Student: The target is a bacterial ABC transporter ATP-binding protein, with the sequence: MSEIQYGLVRDLGAVDFQKAREATEASMKSEGFGTLTEIDVKATMKKKIDVEMNPYVILGACNPQLAHQALQAEPQIGLLLPCNIVLQQNDSGNIIVSAIDPVKMFEVVGRDDIKPIAEQVRQKMANIIEGIKL

The starting minibinder is: GMIEQMRELLGRLDPNDPAIKLAAQAYRAAAASDPDDPPEDQEQLQELAQVMLKILLIADHARRQ

Folding the sequences together gives this model.
């Protein structure tokens, strides 16, 4: 697992996209996260602007207990939820999984009082990414 | 609104960054949205635009650090 400016990233290698997705969702479930939303970005870009791209899916991941705590601390935080996990195939054929870094995401709002919950969610995101088994 | 925010943020960020390129494509798709499109397609496009706005906000904040 590596970090980028706004997320946690892991290269899963040249594996089947659907198997990688299933393994990712299983790891999410082990940390109490379910999939609330799904965006097929490849299909959307082809449909709307006739752009070809590799498979790219955005999963909106939610842990209801942590989401409830975040909403109690800051009711407007719902504008930034859910936390996203992305599965994509790169040009080498490898499947890349990434998760938003909630600490970086919540820094945008400039509030230090929600930082402990953001750090807790970040740890769960890191556990999800590192815990993917193929 | 969201489309205006995306346009402003895109003007400040590196257009050669792959994440910014994807966000720019989502912005073009959202700005060209046709109200006669199927409701499901409109909803998915709005969700994508919201995701990309979050990425743009984070990238802009990090650039200023």
């Amino acid at each position: 697992m590596s970090e980028i400016q706004y997320g946690l990233v892991r290269d899963l290698g040249a594996v089947d996209f659907q198997k990688a997705r299933e393994a990712t969702e299983a790891s999410m479930k082990s940390e109490g996260f379910g999939t609330l939303t799904e965006i097929d970005v490849k299909a959307t870009m082809k449909k709307k602007i006739d752009v070809e791209m590799n498979p790219y899916v955005i999963l909106g991941a939610c842990n209801p207990q942590l989401a409830h705590q975040a909403l109690q601390a800051e009711p407007q935080i719902g504008l930034l939820l859910p936390c996203n996990i992305v599965l994509q195939q790169n040009d080498s054929g490898n499947i890349i999984v990434s998760a938003i870094d909630p600490v970086k995401m919540f820094e945008v709002v400039g509030r230090d009082d929600i930082k402990p919950i953001a750090e807790q969610v970040r740890q769960k995101m890191a556990n999800i990414i590192e815990g993917i088994k193929l | 609104g969201m489309i205006e925010q995306m346009r402003e943020l895109l003007g400040r960020l590196d257009p050669n960054d792959p994440a910014i390129k994807l966000a720019a494509q989502a912005y073009r798709a959202a700005a060209a949205s046709d109200p006669d499109d199927p409701p499901e397609d409109q909803e998915q496009l709005q969700e994508l635009a919201q995701v990309m706005l979050k990425i743009l906000l984070i990238a802009d904040h990090a650039r200023r650090q």

Tutor: Nothing here is measured in a laboratory; the structures and the effects on binding are all a model's predictions.

Student: The first trial is His61Phe, in the binder's third helix. How does it fare?

Tutor: It is predicted to be damaging. His61 rests against the target's Glu107 and Val108, and with phenylalanine the model cannot place the binder reliably. Histidine's partly polar ring may suit a spot beside a charged glutamate better than a purely hydrophobic one does.

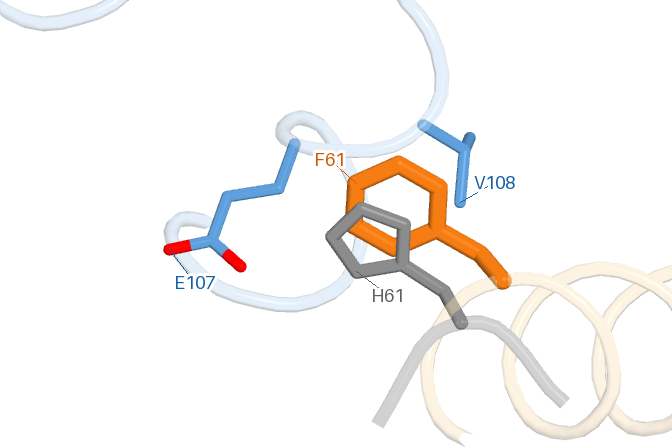
His61Phe near the target's Glu107 and Val108, with the old side chain gray, the new one orange and target residues blue. Here and below, any dashes link polar atoms that lie close in one sampled model; only those that persist from model to model count as bonds in the text.

Student: What about Ile58Lys/Ala62Leu, in the same helix?

Tutor: That pair is predicted to be severely damaging. The binder's Ile58 packs against the target's Tyr6, Met105 and Val108, while Ala62 touches the target's Gln5. Afterwards, no dependable binding arrangement emerges. A charge in that hydrophobic patch is a plausible cause, but the bulkier leucine could also contribute.

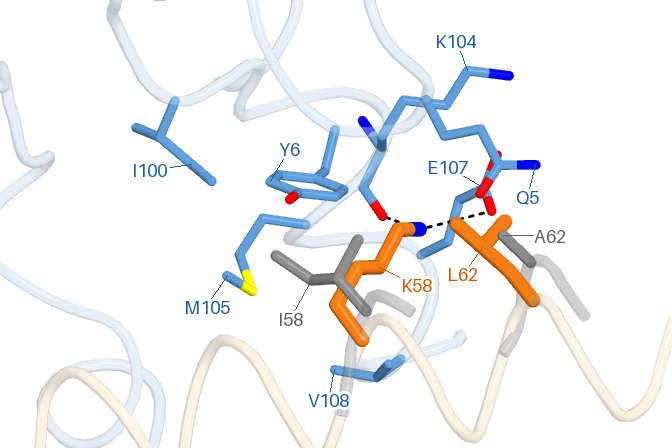
Ile58Lys/Ala62Leu, with target residues including Gln5, Tyr6, Met105 and Val108.

Student: And Leu48Val/Ile58Val, also in the third helix?

Tutor: Heavily damaging, the model predicts. The binder's Leu48 normally lies against Ile39, on a target strand, and its Ile58 covers the patch around Tyr6. With the valines, the complex becomes uncertain. Both stay hydrophobic but lose a carbon, so they may fill the space less well, though I cannot say which matters more.

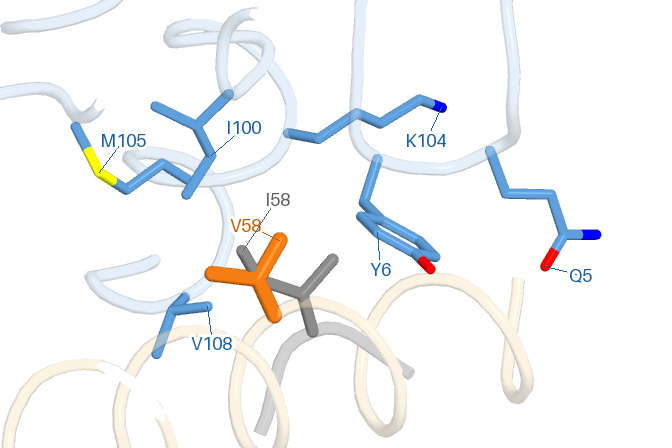
Ile58Val, with target residues including Tyr6, Met105 and Val108.

Student: What does Ile55Lys do?

Tutor: The change is predicted to be damaging. Ile55, in the third helix, leans on Tyr6 in a target loop, and the lysine version finds no reliable position. That aromatic ring probably favors a compact hydrophobic neighbor over a flexible, charged one.

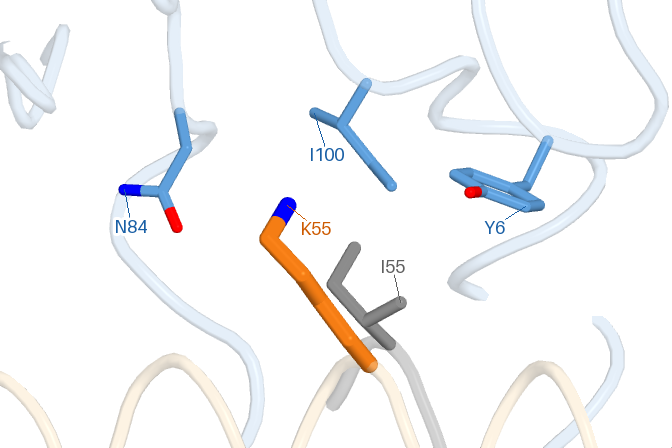
Ile55Lys beside the target's Tyr6, Asn84 and Ile100.

Student: How about Gln44Tyr, earlier in that helix?

Tutor: It is predicted to be very damaging. The binder's Gln44 hydrogen-bonds to the target's Glu38 backbone and Thr44, and lies against its Ile39. With tyrosine, the docking is unresolved. A slim amide can both donate and accept hydrogen bonds along a strand, and a large ring likely cannot reproduce that geometry.

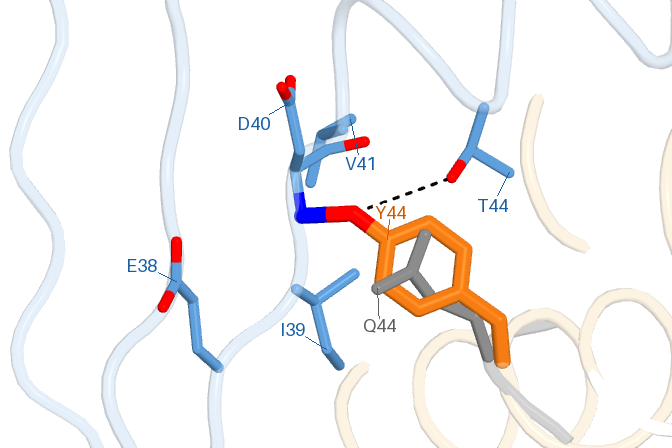
Gln44Tyr, with target residues including Glu38, Ile39, Asp40 and Thr44.

Student: What happens with Ala26Arg/Arg28Tyr, in the second helix?

Tutor: Together they are predicted to be damaging. Ala26 just grazes the target's Met45, and Arg28 lies against the target's Ile49. The altered binder has no trustworthy placement. A long, charged arginine might crowd the methionine, but this trial cannot separate that from the tyrosine's effect.

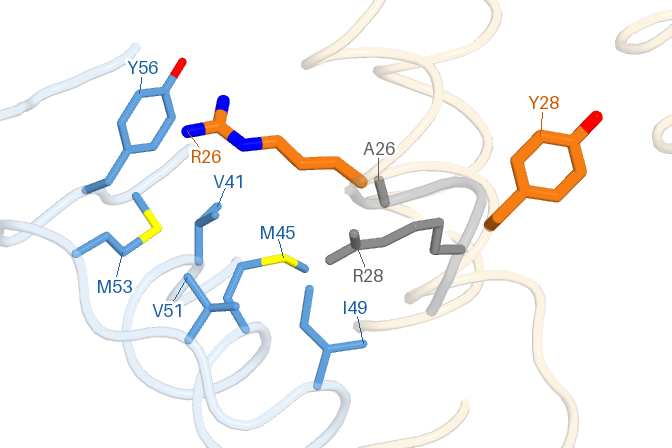
Ala26Arg/Arg28Tyr, with target residues including Met45, Ile49 and Tyr56.

Student: And Arg28Glu by itself?

Tutor: That is predicted to be tolerated, with essentially no difference, so the starting design remains the incumbent. Glutamate only brushes the target's Ile49, where arginine packed against it, and the binder's Gln44 loses its hydrogen bond to the target's Thr44. Apparently neither a positive charge nor close packing is essential at position 28.

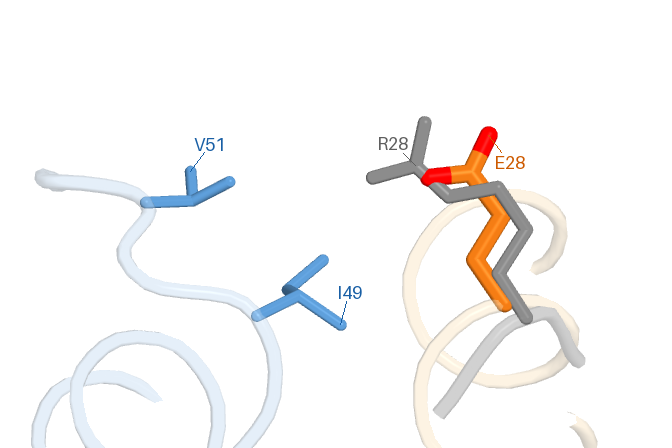
Arg28Glu near the target's Ile49 and Val51.

Student: What comes of Leu45Val, in the third helix?

Tutor: This change is predicted to be advantageous, and it gives us a new incumbent. Valine packs against the target's Lys48, as leucine did. Next door, the binder's Gln44 gives up its hydrogen bond to the target's Thr44 and gains one to the target's Asp40 backbone. The smaller side chain may let the helix settle more closely against that strand.

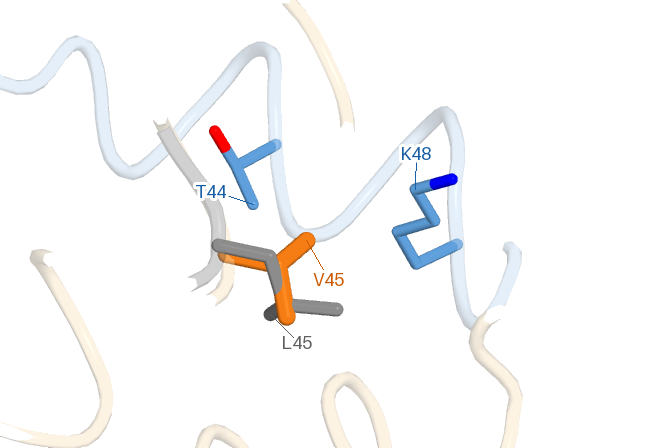
Leu45Val beside the target's Thr44 and Lys48.

Student: On that background, what about Ala19Ile/Asp41Phe?

Tutor: The pair is predicted to be badly damaging. Ala19, in the second helix, touches the target's Tyr6, and Asp41, in the third, forms a salt bridge with the target's Lys47. The model no longer settles on a complex. Phenylalanine cannot pair with that charge and isoleucine may crowd the tyrosine, so either could be responsible.

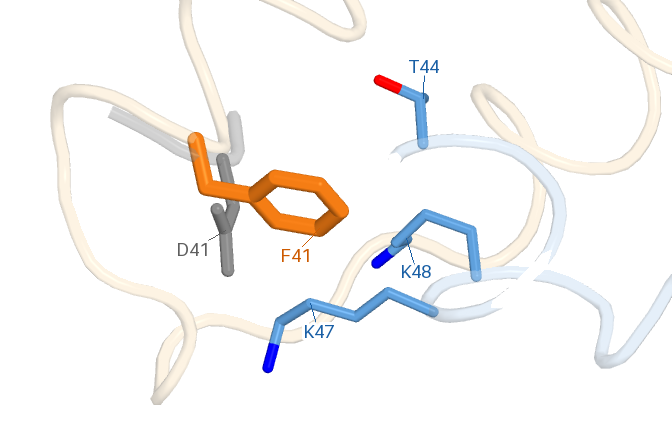
Asp41Phe near the target's Thr44, Lys47 and Lys48.

Student: How does Ala31Leu/Ala49Gly turn out?

Tutor: It is predicted to be strongly advantageous, and both changes join Val45 in the incumbent. Neither position, in the second and third helices respectively, keeps steady contact with the target before or after, and the binder's Ala62 even loses its contact with the target's Gln5. The contacts do not explain the gain. The binder's own helices might pack differently, but that is a guess, and neither change can be credited alone.

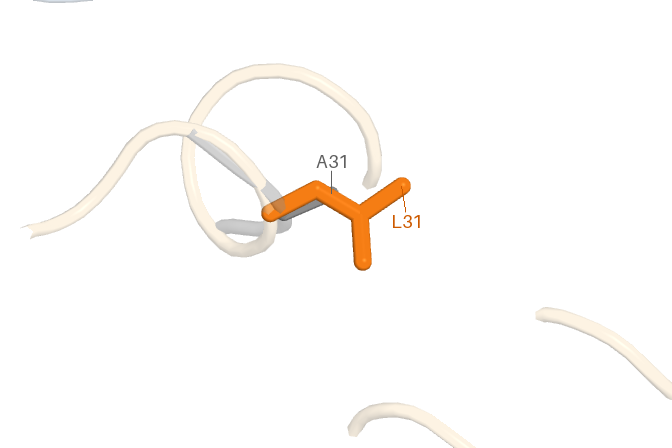
Ala31Leu, with no target residue close enough to be drawn.

Student: What of Asp60Glu, in the third helix?

Tutor: The model predicts that it is tolerated, leaving things about level, and the incumbent keeps Asp60. Neither side chain makes lasting contact with the target, and the charge is the same, so the extra length presumably matters little.

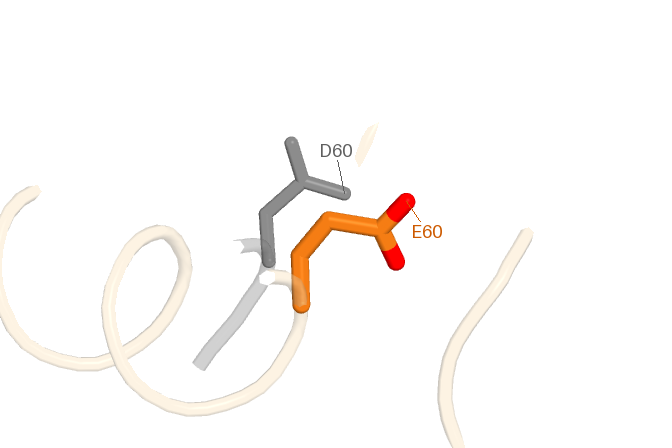
Asp60Glu, with no target residue near enough to show.

Student: And Ala29Arg, in the second helix?

Tutor: That one is predicted to be severely damaging. Ala29 sits against the target's Lys48, and with arginine the binder cannot be positioned with any certainty. A large positive side chain next to a lysine plausibly brings both crowding and repulsion.

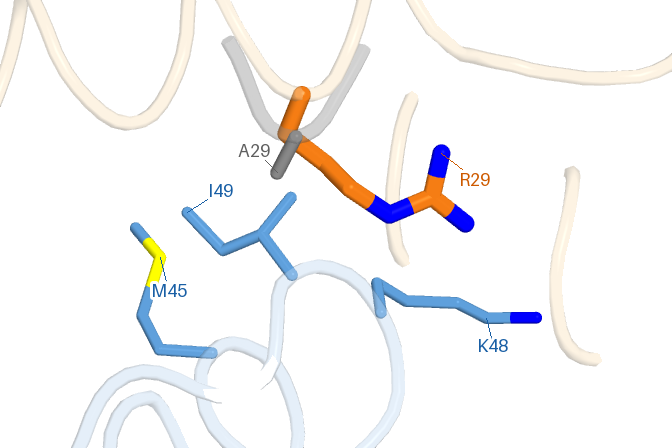
Ala29Arg beside the target's Met45, Lys48 and Ile49.

Student: What does Glu47Leu do, in the third helix?

Tutor: It is predicted to be advantageous and is carried into the incumbent. Glutamate packed against the target's Ile39; leucine keeps that contact and also reaches the target's Thr37. A hydrophobic side chain probably covers this face of the strand better than a carboxylate, which prefers water.

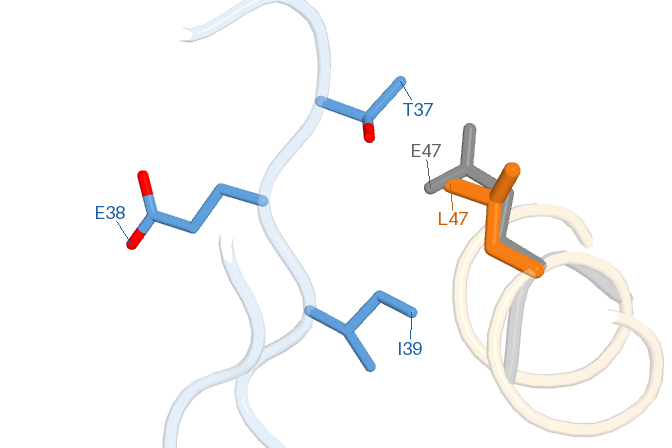
Glu47Leu against the target's Thr37, Glu38 and Ile39.

Student: How about Asp17Thr/Asp41Asn?

Tutor: Damaging, according to the prediction. Asp17, in a binder loop, hydrogen-bonds to the target's Ser2, whereas threonine makes no steady contact. Asp41 packs against the target's Lys47 and forms a salt bridge with it, while asparagine keeps only a hydrogen bond. Each change removes a negative charge and trims an interaction, so the cost could come from either or both.

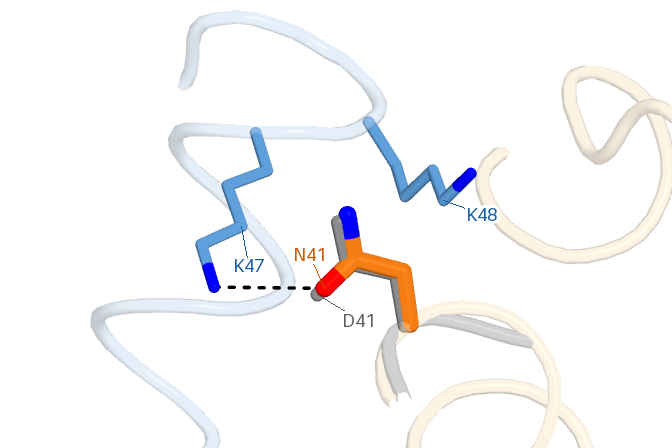
Asp41Asn near the target's Lys47 and Lys48.

Student: What happens with Leu47Phe?

Tutor: It is predicted to be damaging, so leucine stays. Phenylalanine still touches the target's Thr37 and Ile39, and adds the target's Glu38 and Ile58. However, the binder's Gln44 loses its hydrogen bonds to the target backbone at Glu38 and Asp40. The ring may shift the helix enough to break them, and the wider contact does not appear to compensate.

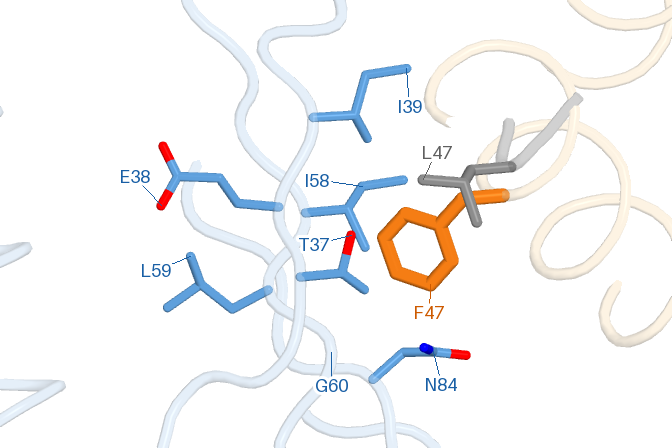
Leu47Phe, with target residues including Thr37, Glu38, Ile39 and Ile58.

Student: And Gln44Arg/Ala59Met, both in the third helix?

Tutor: The combination is predicted to be highly damaging. Arginine lacks glutamine's backbone hydrogen bonds and only skims the target's Ile39 and Thr44, while the binder's Leu48 loses contact with the target's Val41. Methionine keeps alanine's contact with the target's Tyr6 and adds its Gln5, which the binder's Ala62 also touches again. Given the earlier tyrosine result, I suspect the loss of glutamine, but this trial does not isolate it.

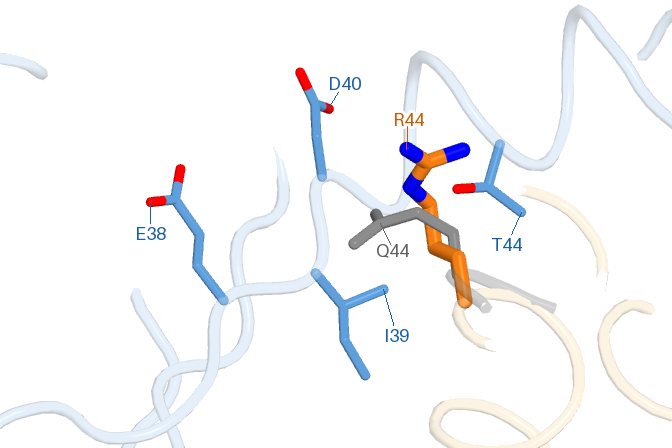
Gln44Arg beside the target's Glu38, Ile39, Asp40 and Thr44.

Student: What about Asp37Ile, in the loop before the third helix?

Tutor: The model predicts it to be very damaging. Asp37 forms a salt bridge with the target's Lys48, and isoleucine merely rests against that lysine. Farther away, the binder's Val51 loses contact with the target's Asn84, and its Ala59 with the target's Tyr6. The charge pair may therefore help hold the whole helix in position.

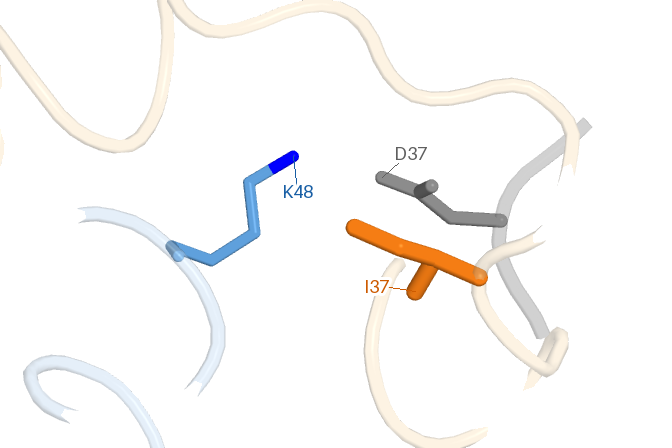
Asp37Ile next to the target's Lys48.

Student: Which design comes out best overall?

Tutor: The one carrying Ala31Leu/Leu45Val/Glu47Leu/Ala49Gly. It is predicted to be far better than the start, and its interface is modelled with confidence. Its sequence is: GMIEQMRELLGRLDPNDPAIKLAAQAYRAALASDPDDPPEDQEQVQLLGQVMLKILLIADHARRQ

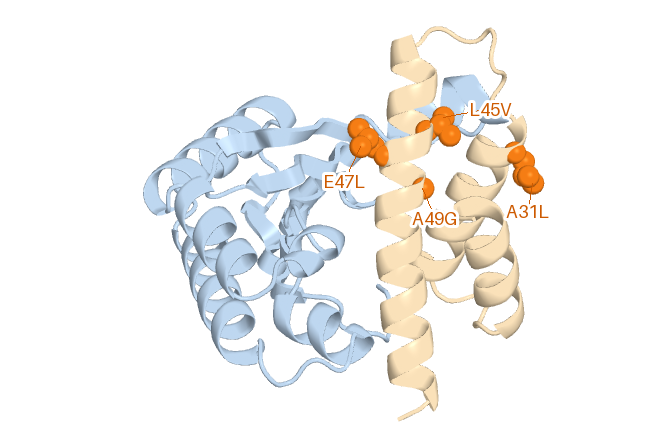
The whole final complex, with the target pale blue, the binder pale orange and the side chains that differ from the start as orange spheres.

Student: So what does this target want from a binder?

Tutor: The predictions favor a third helix that combines hydrophobic packing with precise polar contacts. Along the target strand around Ile39, they favor the binder's Gln44 for backbone hydrogen bonds and leucine at 47, rather than glutamate or phenylalanine. Near the target's Lys47 and Lys48, they favor Asp37 for its salt bridge, small Ala29, Val45 and probably Asp41. Farther along, hydrophobic Ile55 suits the target's Tyr6, and His61 suits its Glu107 and Val108.

The binder's Leu48 and Ile58 also look worth keeping, though they are only changed in pairs. Leu31 and Gly49 are favored together, for reasons the contacts leave open, while positions 28 and 60 accept glutamate. The predictions argue against a ring at binder position 44, phenylalanine at 47 or 61, a positive charge at 29 or 55, and giving up the acid at 37.